# Fitting a nanobody to a DUF3223 domain

A tyrosine stands out among the small alanines of a helix in the target, a DUF3223 domain-containing protein from Pseudomonadota. The starting binder, a nanobody, was modelled against this helix. Structures and binding changes alike came from a prediction model's assessment of each variant, not from measurement.

Target: MAKKVTVKSGTVYTTLGAAQAYFDALREGTAIEGKLSDPDRSDVLDIYHRYCQLDSWAGEVKDTVDVVAVWDNRQRGRGQYAQTKTFAVVSESGERSIFSIGKALAKIAV

Starting nanobody: QVQLQESGGGLVQAGGSLRLSCAASGNTDSIYVMGWYRQAPGKEREFVAAITIGGRAFYADSVKGRFTISRDNAKNTVYLQMNSLKPEDTAVYYCASISIGYWGQGTQVTVSS

This is the structural model for those sequences.
């Protein structure tokens, strides 16, 4: 039975692959330093926090208000895409945290 | 099992237009997002555009305003209308089912100055 992903806006992706397809396209279609709009912003923030809690990540940024696309200069490997664009959550104070949307989706799928 | 067939590539002068098509066949019920990537010689494959089954489109910055992606769900076909083409658009264009891993064989687009 395929695992599902439900996001804050209420969308249910009936497979992990469907969720990954949507958010990969969203990431690739977001300009560097571009901010997400709702409901995508709220969905990605929720995914981030659920991922951090399930992964017991002590460095979770708690007061997040925005999601931006940034270059992740730490990676050299190839994924499905040729570039290392990633999402970062942004706090009210301007603190940023880069995370893998694909790994986050895999962790929260049920 | 999904097969993706691209068509519509070719040689065109700068400022011209081409329309690419990608027909999906097989068990297409699992394809929620289809799109286009391109790869120029010596460069990594890069995202161009994607469209959801519901019709929402996403574009790379380099093509916004010039390219339009659309789909015909009844035909399981996605189209890429490429206008105001530049030599920098020269590449092999690949149709893909985003994140599921089905890829077409690619179609060459060459934009001469």
């Amino acid at each position: 039975m395929a695992k599902k992903v439900t996001v804050k806006s209420g969308t249910v992706y009936t497979t992990l692959g469907a969720a990954q397809a949507y958010f990969d396209a969203l990431r690739e279609g977001t300009a560097i330093e571009g901010k997400l709009s709702d409901p995508d912003r709220s969905d990605v923030l929720d995914i981030y926090h659920r991922y951090c809690q399930l992964d017991s990540w002590a460095g979770e940024v708690k007061d997040t208000v925005d999601v931006v696309a940034v270059w992740d200069n730490r990676q050299r490997g190839r994924g499905q895409y040729a570039q290392t664009k990633t999402f970062a959550v942004v706090s009210e104070s301007g603190e940023r945290s880069i995370f893998s949307i694909g790994k986050a989706l895999a962790k929260i799928a049920v | 099992q999904v097969q993706l067939q691209e068509s519509g590539g070719g040689l065109v002068q700068a400022g011209g237009s081409l329309r690419l098509s990608c027909a999906a066949s097989g068990n297409t019920d699992s394809i929620y997002v289809m799109g286009w990537y391109r790869q120029a010689p010596g460069k990594e494959r890069e995202f161009v555009a994607a469209i959801t089954i519901g019709g929402r489109a996403f574009y790379a910055d380099s093509v916004k305003g010039r390219f339009t992606i659309s789909r015909d769900n009844a035909k399981n076909t996605v189209y890429l209308q490429m206008n105001s083409l530049k030599p920098e658009d020269t590449a092999v264009y690949y149709c893909a089912s985003i994140s599921i891993g089905y890829w077409g064989q690619g179609t060459q687009v060459t934009v001469s100055s």

Numbering is sequential along each chain, not by an antibody scheme. The tyrosine is target Y22. Each round made replacements in the nanobody and compared the result with the reference, the best design up to that point.

## Round 1: S30G

S30, in CDR1, had no consistent contact with the target. With glycine there, predicted affinity fell sharply. The variant could not be placed reliably, which lost contacts cannot explain; glycine may have loosened the loop.

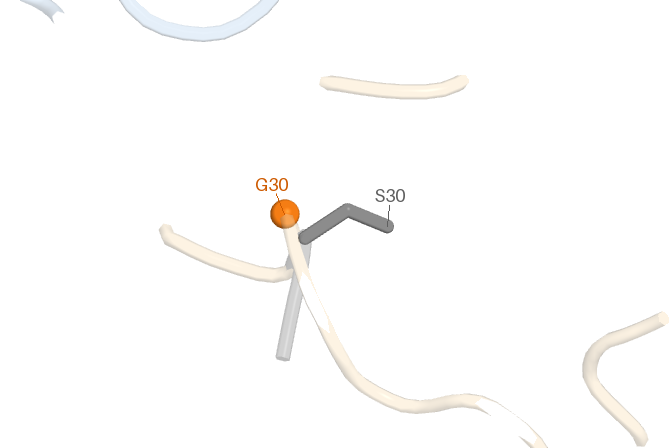
S30G overlaid on the reference pose, with the old side chain gray and the new residue orange; target residues, blue in these close-ups, are too distant to appear. Here and below, any dashes link polar atoms that lie close in one sampled model; some don't hold up in repeat predictions, and the text doesn't count them.

## Round 2: S99E

In CDR3, S99 lay against target Q20 and A21 and hydrogen-bonded to D24. The replacement was predicted to improve binding and joined the reference. E99 gave up that hydrogen bond and rested on target G17, A18 and A21, while binder Y32 gained contact with Y22. The longer side chain probably covered these small helix residues better.

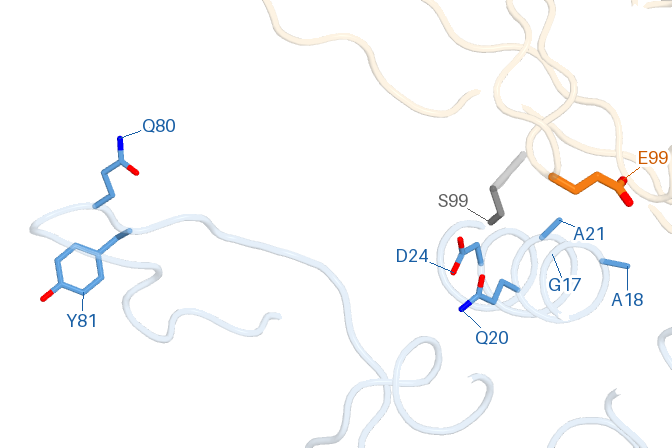
S99E with target G17, A18, Q20, A21 and D24.

## Round 3: Y59W

Y59, in CDR2, only grazed target E28 and G29. The modelled interface deteriorated greatly with tryptophan. W59 still brushed G29, and so small a contact change does not explain the loss.

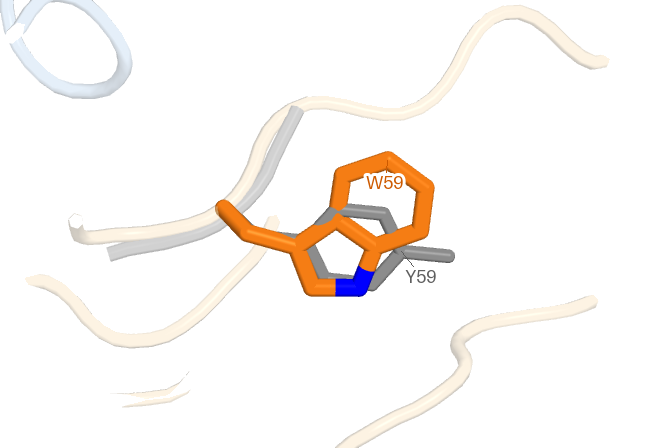
Y59W, with no target residue near enough to draw.

## Round 4: V33F

V33, in CDR1, sat against target A21. The predicted effect was strongly negative. No dependable pose emerged, perhaps because the ring needed more room than the helix allowed.

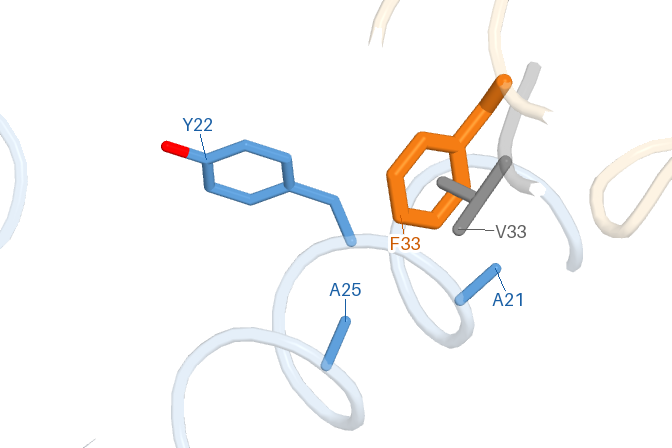
V33F with target A21, Y22 and A25.

## Round 5: I98E

I98, in CDR3, had no steady partner in the reference. Predicted affinity barely moved, and the replacement was not kept. E98 skimmed target G17 and A21; binder V33 gained Y22 while E99 lost A18, possibly an even trade.

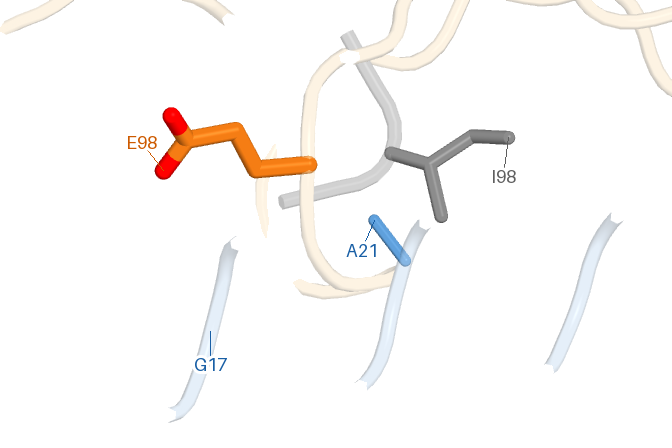
I98E with target G17 and A21.

## Round 6: Y32R and R56G

Y32, in CDR1, lay against target Y13, A18 and Y22. R56, in CDR2, hydrogen-bonded to Y22 and formed a salt bridge with target D40. Together the replacements were predicted to impair binding severely. The pose became uncertain, and either the missing ring or the missing bridge could have been responsible.

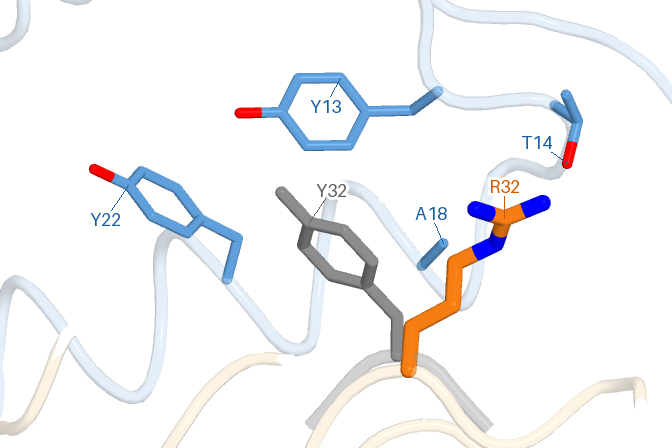
Y32R overlaid on the reference pose, with target Y13, T14, A18 and Y22.

## Round 7: Y32F

This replacement removed only the hydroxyl from the ring touching target Y13, A18 and Y22. The predicted effect was neutral, so Y32 stayed. F32 kept the same partners, suggesting that the hydroxyl added little.

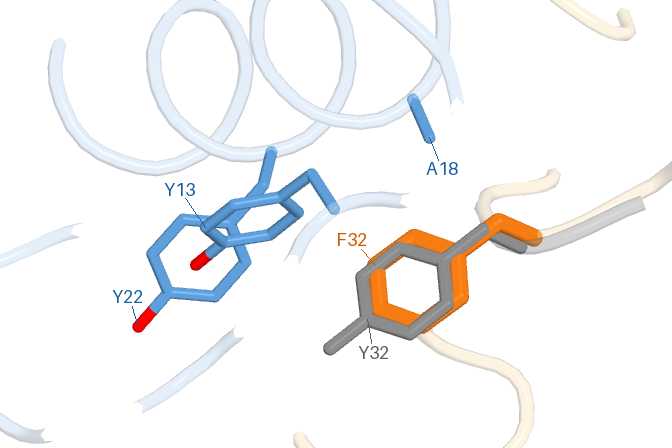
Y32F with target Y13, A18 and Y22.

## Round 8: R56K

R56 linked target Y22 and D40. With lysine, predicted affinity rose, and K56 was carried forward. Both the hydrogen bond and the salt bridge survived, so the contacts do not explain the gain; the slimmer cation may simply have fitted better.

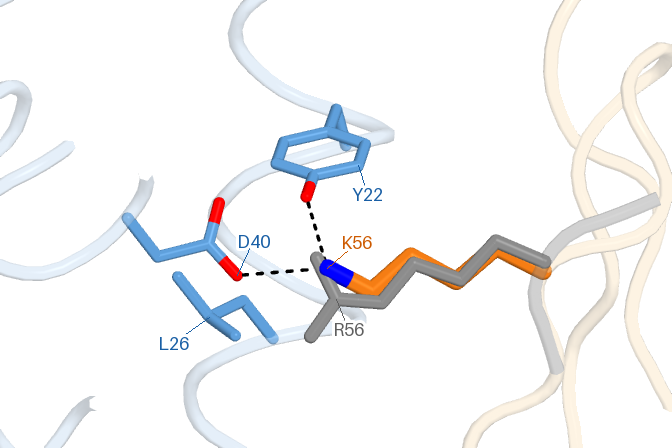
R56K with target Y22, L26 and D40.

## Round 9: F58S and Y59W

In CDR2, F58 covered target Y22, A25 and L26, while Y59 brushed E28 and G29. The modelled interface deteriorated badly. No reliable pose remained, but because Y59W had already been damaging alone, the cost of serine could not be isolated.

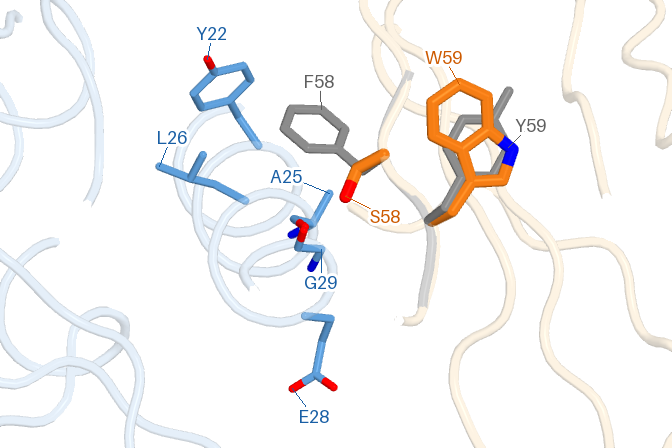
F58S and Y59W overlaid on the reference pose, with target Y22, A25, L26, E28 and G29.

## Round 10: T52W

T52, in CDR2, touched target Y22. The predicted effect was negative. W52 reached both Y13 and Y22, and binder K56 gained packing against Y22. However, binder Y32 exchanged those tyrosines for A18, which E99 lost. The large ring seems to have displaced a useful neighbor.

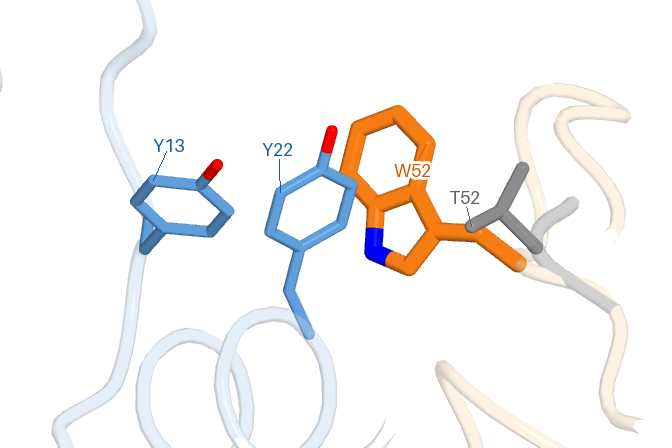
T52W with target Y13 and Y22.

## Round 11: Y32N and E99G

Y32 now rested on target Y13 and Y22, and E99 on G17, A18 and A21. Predicted affinity fell steeply. N32 reached only A18 and G99 hardly met A21, so reduced packing was the likely cause, though neither replacement was tested alone.

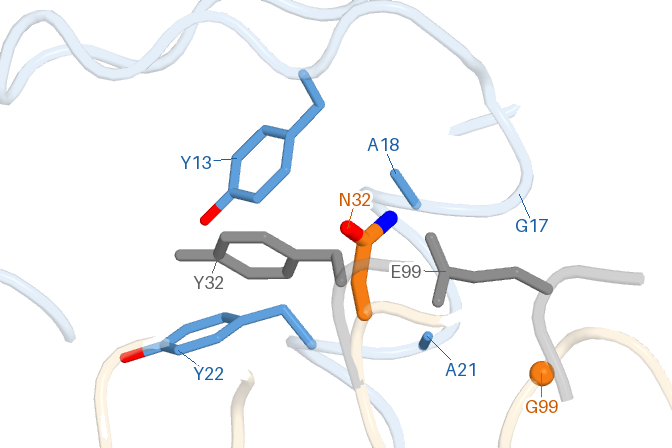
Y32N and E99G with target Y13, G17, A18, A21 and Y22.

## Round 12: Y59R and E99R

Y59 lightly touched target E28 and G29; E99 lay along G17, A18 and A21. Predicted binding was essentially unchanged, and the reference stood. R59 grazed G29, while R99 met Q20 and A21, hydrogen-bonded to Q20 and formed a salt bridge with target D24. Binder Y32 and K56 gained packing on A18 and Y22, respectively. Position 99 may accept long side chains of either charge, although opposing effects of the two replacements could have cancelled.

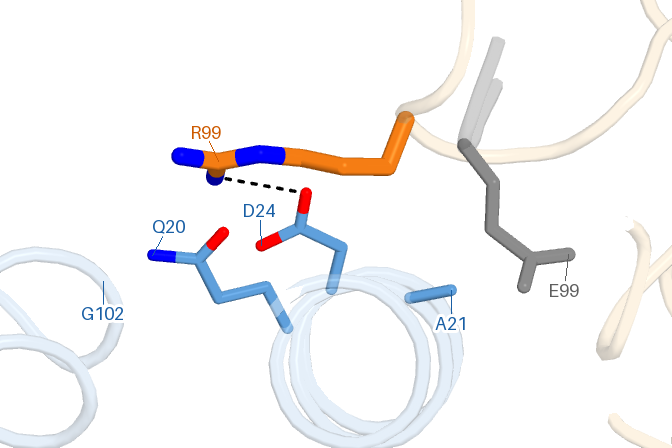
E99R with target Q20, A21 and D24, the old binder overlaid on the new pose.

## Round 13: A50D

A50, in CDR2, just reached target A25. Aspartate was predicted to impair binding greatly. The model found no trustworthy pose, plausibly because a charge was poorly accommodated beside a nonpolar surface.

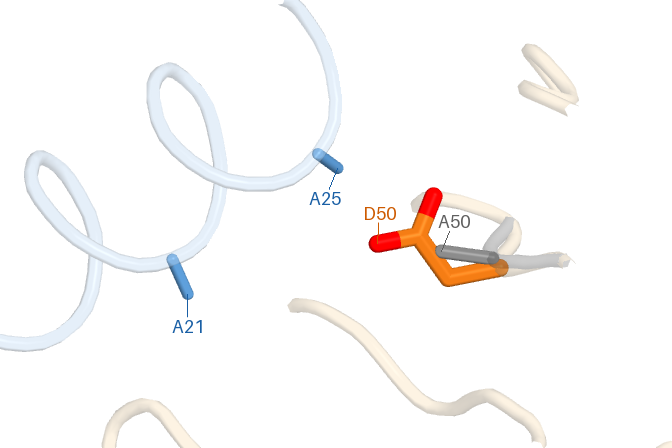
A50D overlaid on the reference pose, with target A21 and A25.

## Round 14: F58M

F58 spanned target Y22, A25 and L26. With methionine, the predicted effect was heavily negative. The placement became unreliable, suggesting that a flexible hydrophobic chain could not substitute for the flat ring.

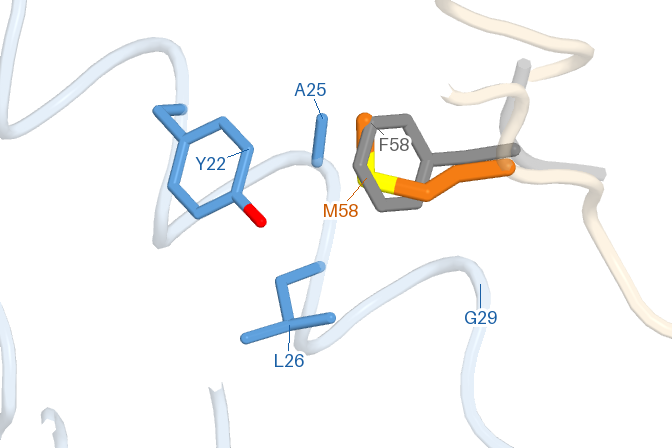
F58M with target Y22, A25, L26 and G29.

## Round 15: G54E and I98R

G54, in CDR2, had no regular target contact, and I98 by now just touched target D24. The modelled interface improved, and both replacements entered the reference. E54 still had no steady partner, whereas R98 lay against Q20, A21 and D24 and formed a salt bridge with D24. Binder Y32 also regained A18. The bridge is an appealing explanation, consistent with glutamate's lack of benefit at 98, but a contribution from E54 cannot be excluded.

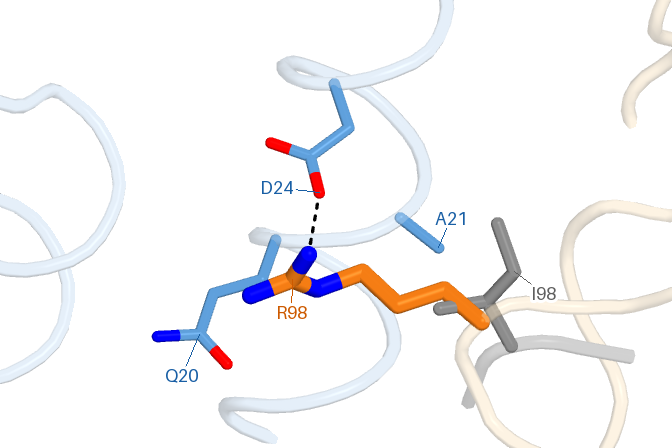
I98R with target Q20, A21 and D24.

## Round 16: Y32E and F58S

Y32 contacted target Y13, A18 and Y22, and F58 contacted Y22, A25 and L26. Predicted affinity dropped drastically. The pose was no longer credible, probably because the pair stripped aromatic packing from around Y22; their separate shares are unknown.

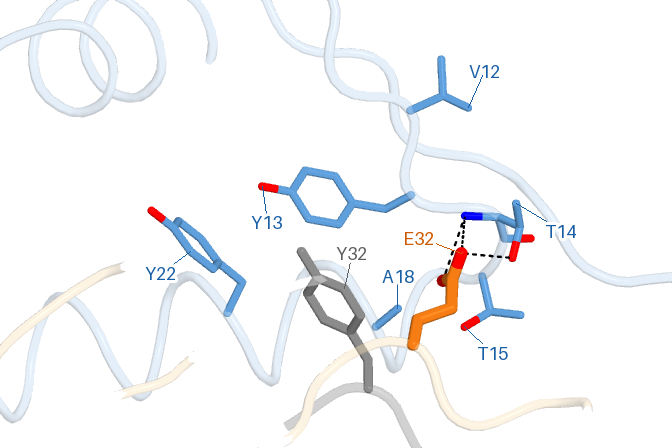
Y32E with target Y13, T14, A18 and Y22.

## Round 17: F58Y

This replacement added a hydroxyl to the ring covering target Y22, A25 and L26. The modelled interface deteriorated sharply. No convincing pose was found. Taken with methionine, this suggests a snug nonpolar site that suited phenylalanine's particular shape.

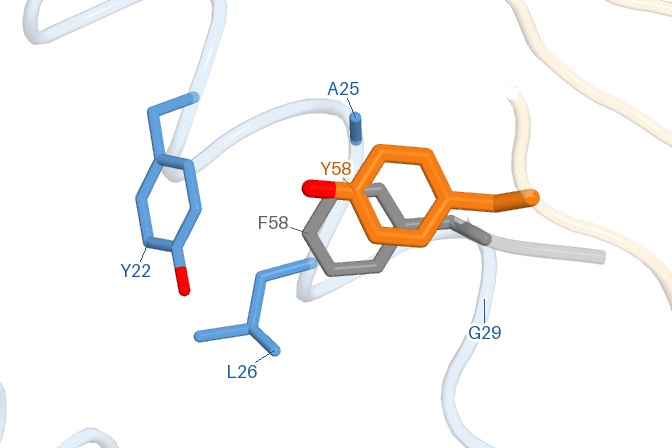
F58Y with target Y22, A25, L26 and G29.

## The resulting design

The best design came from round 15 and carried G54E, R56K, I98R and S99E. Its predicted binding was far better than the start's, with a confidently modelled interface.

Final nanobody: QVQLQESGGGLVQAGGSLRLSCAASGNTDSIYVMGWYRQAPGKEREFVAAITIEGKAFYADSVKGRFTISRDNAKNTVYLQMNSLKPEDTAVYYCASREIGYWGQGTQVTVSS

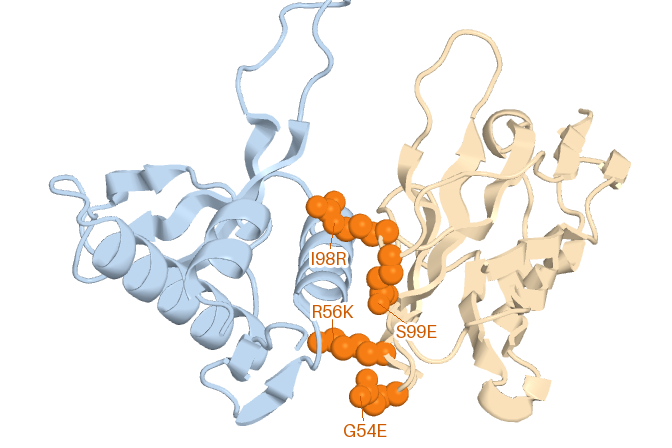
The final complex, with the target pale blue, the binder pale orange and side chains that differ from the start as orange spheres.

## What this target wants from a binder

The predictions favor surrounding target Y22 with well-fitted side chains. Binder position 58 preferred phenylalanine against Y22, A25 and L26, while position 32 accepted tyrosine or phenylalanine against Y13, A18 and Y22. Compact residues were favored at 33, 50 and 52, close to the helix.

They also favor positive charges facing the target's aspartates: lysine at 56 for D40 and, tested only alongside G54E, arginine at 98 for D24. A long side chain suited 99, with glutamate covering target G17 and A21. Framework residues F47, D61 and K64 met target E28, A31 and the G29 backbone, respectively, but were never varied.

The predictions argue against bulky rings at 33 or 52, aspartate at 50, and even conservative replacements at 58. Glycine at 30 and tryptophan at 59 were also disfavored, a reminder that positions with little target contact are not necessarily free to change.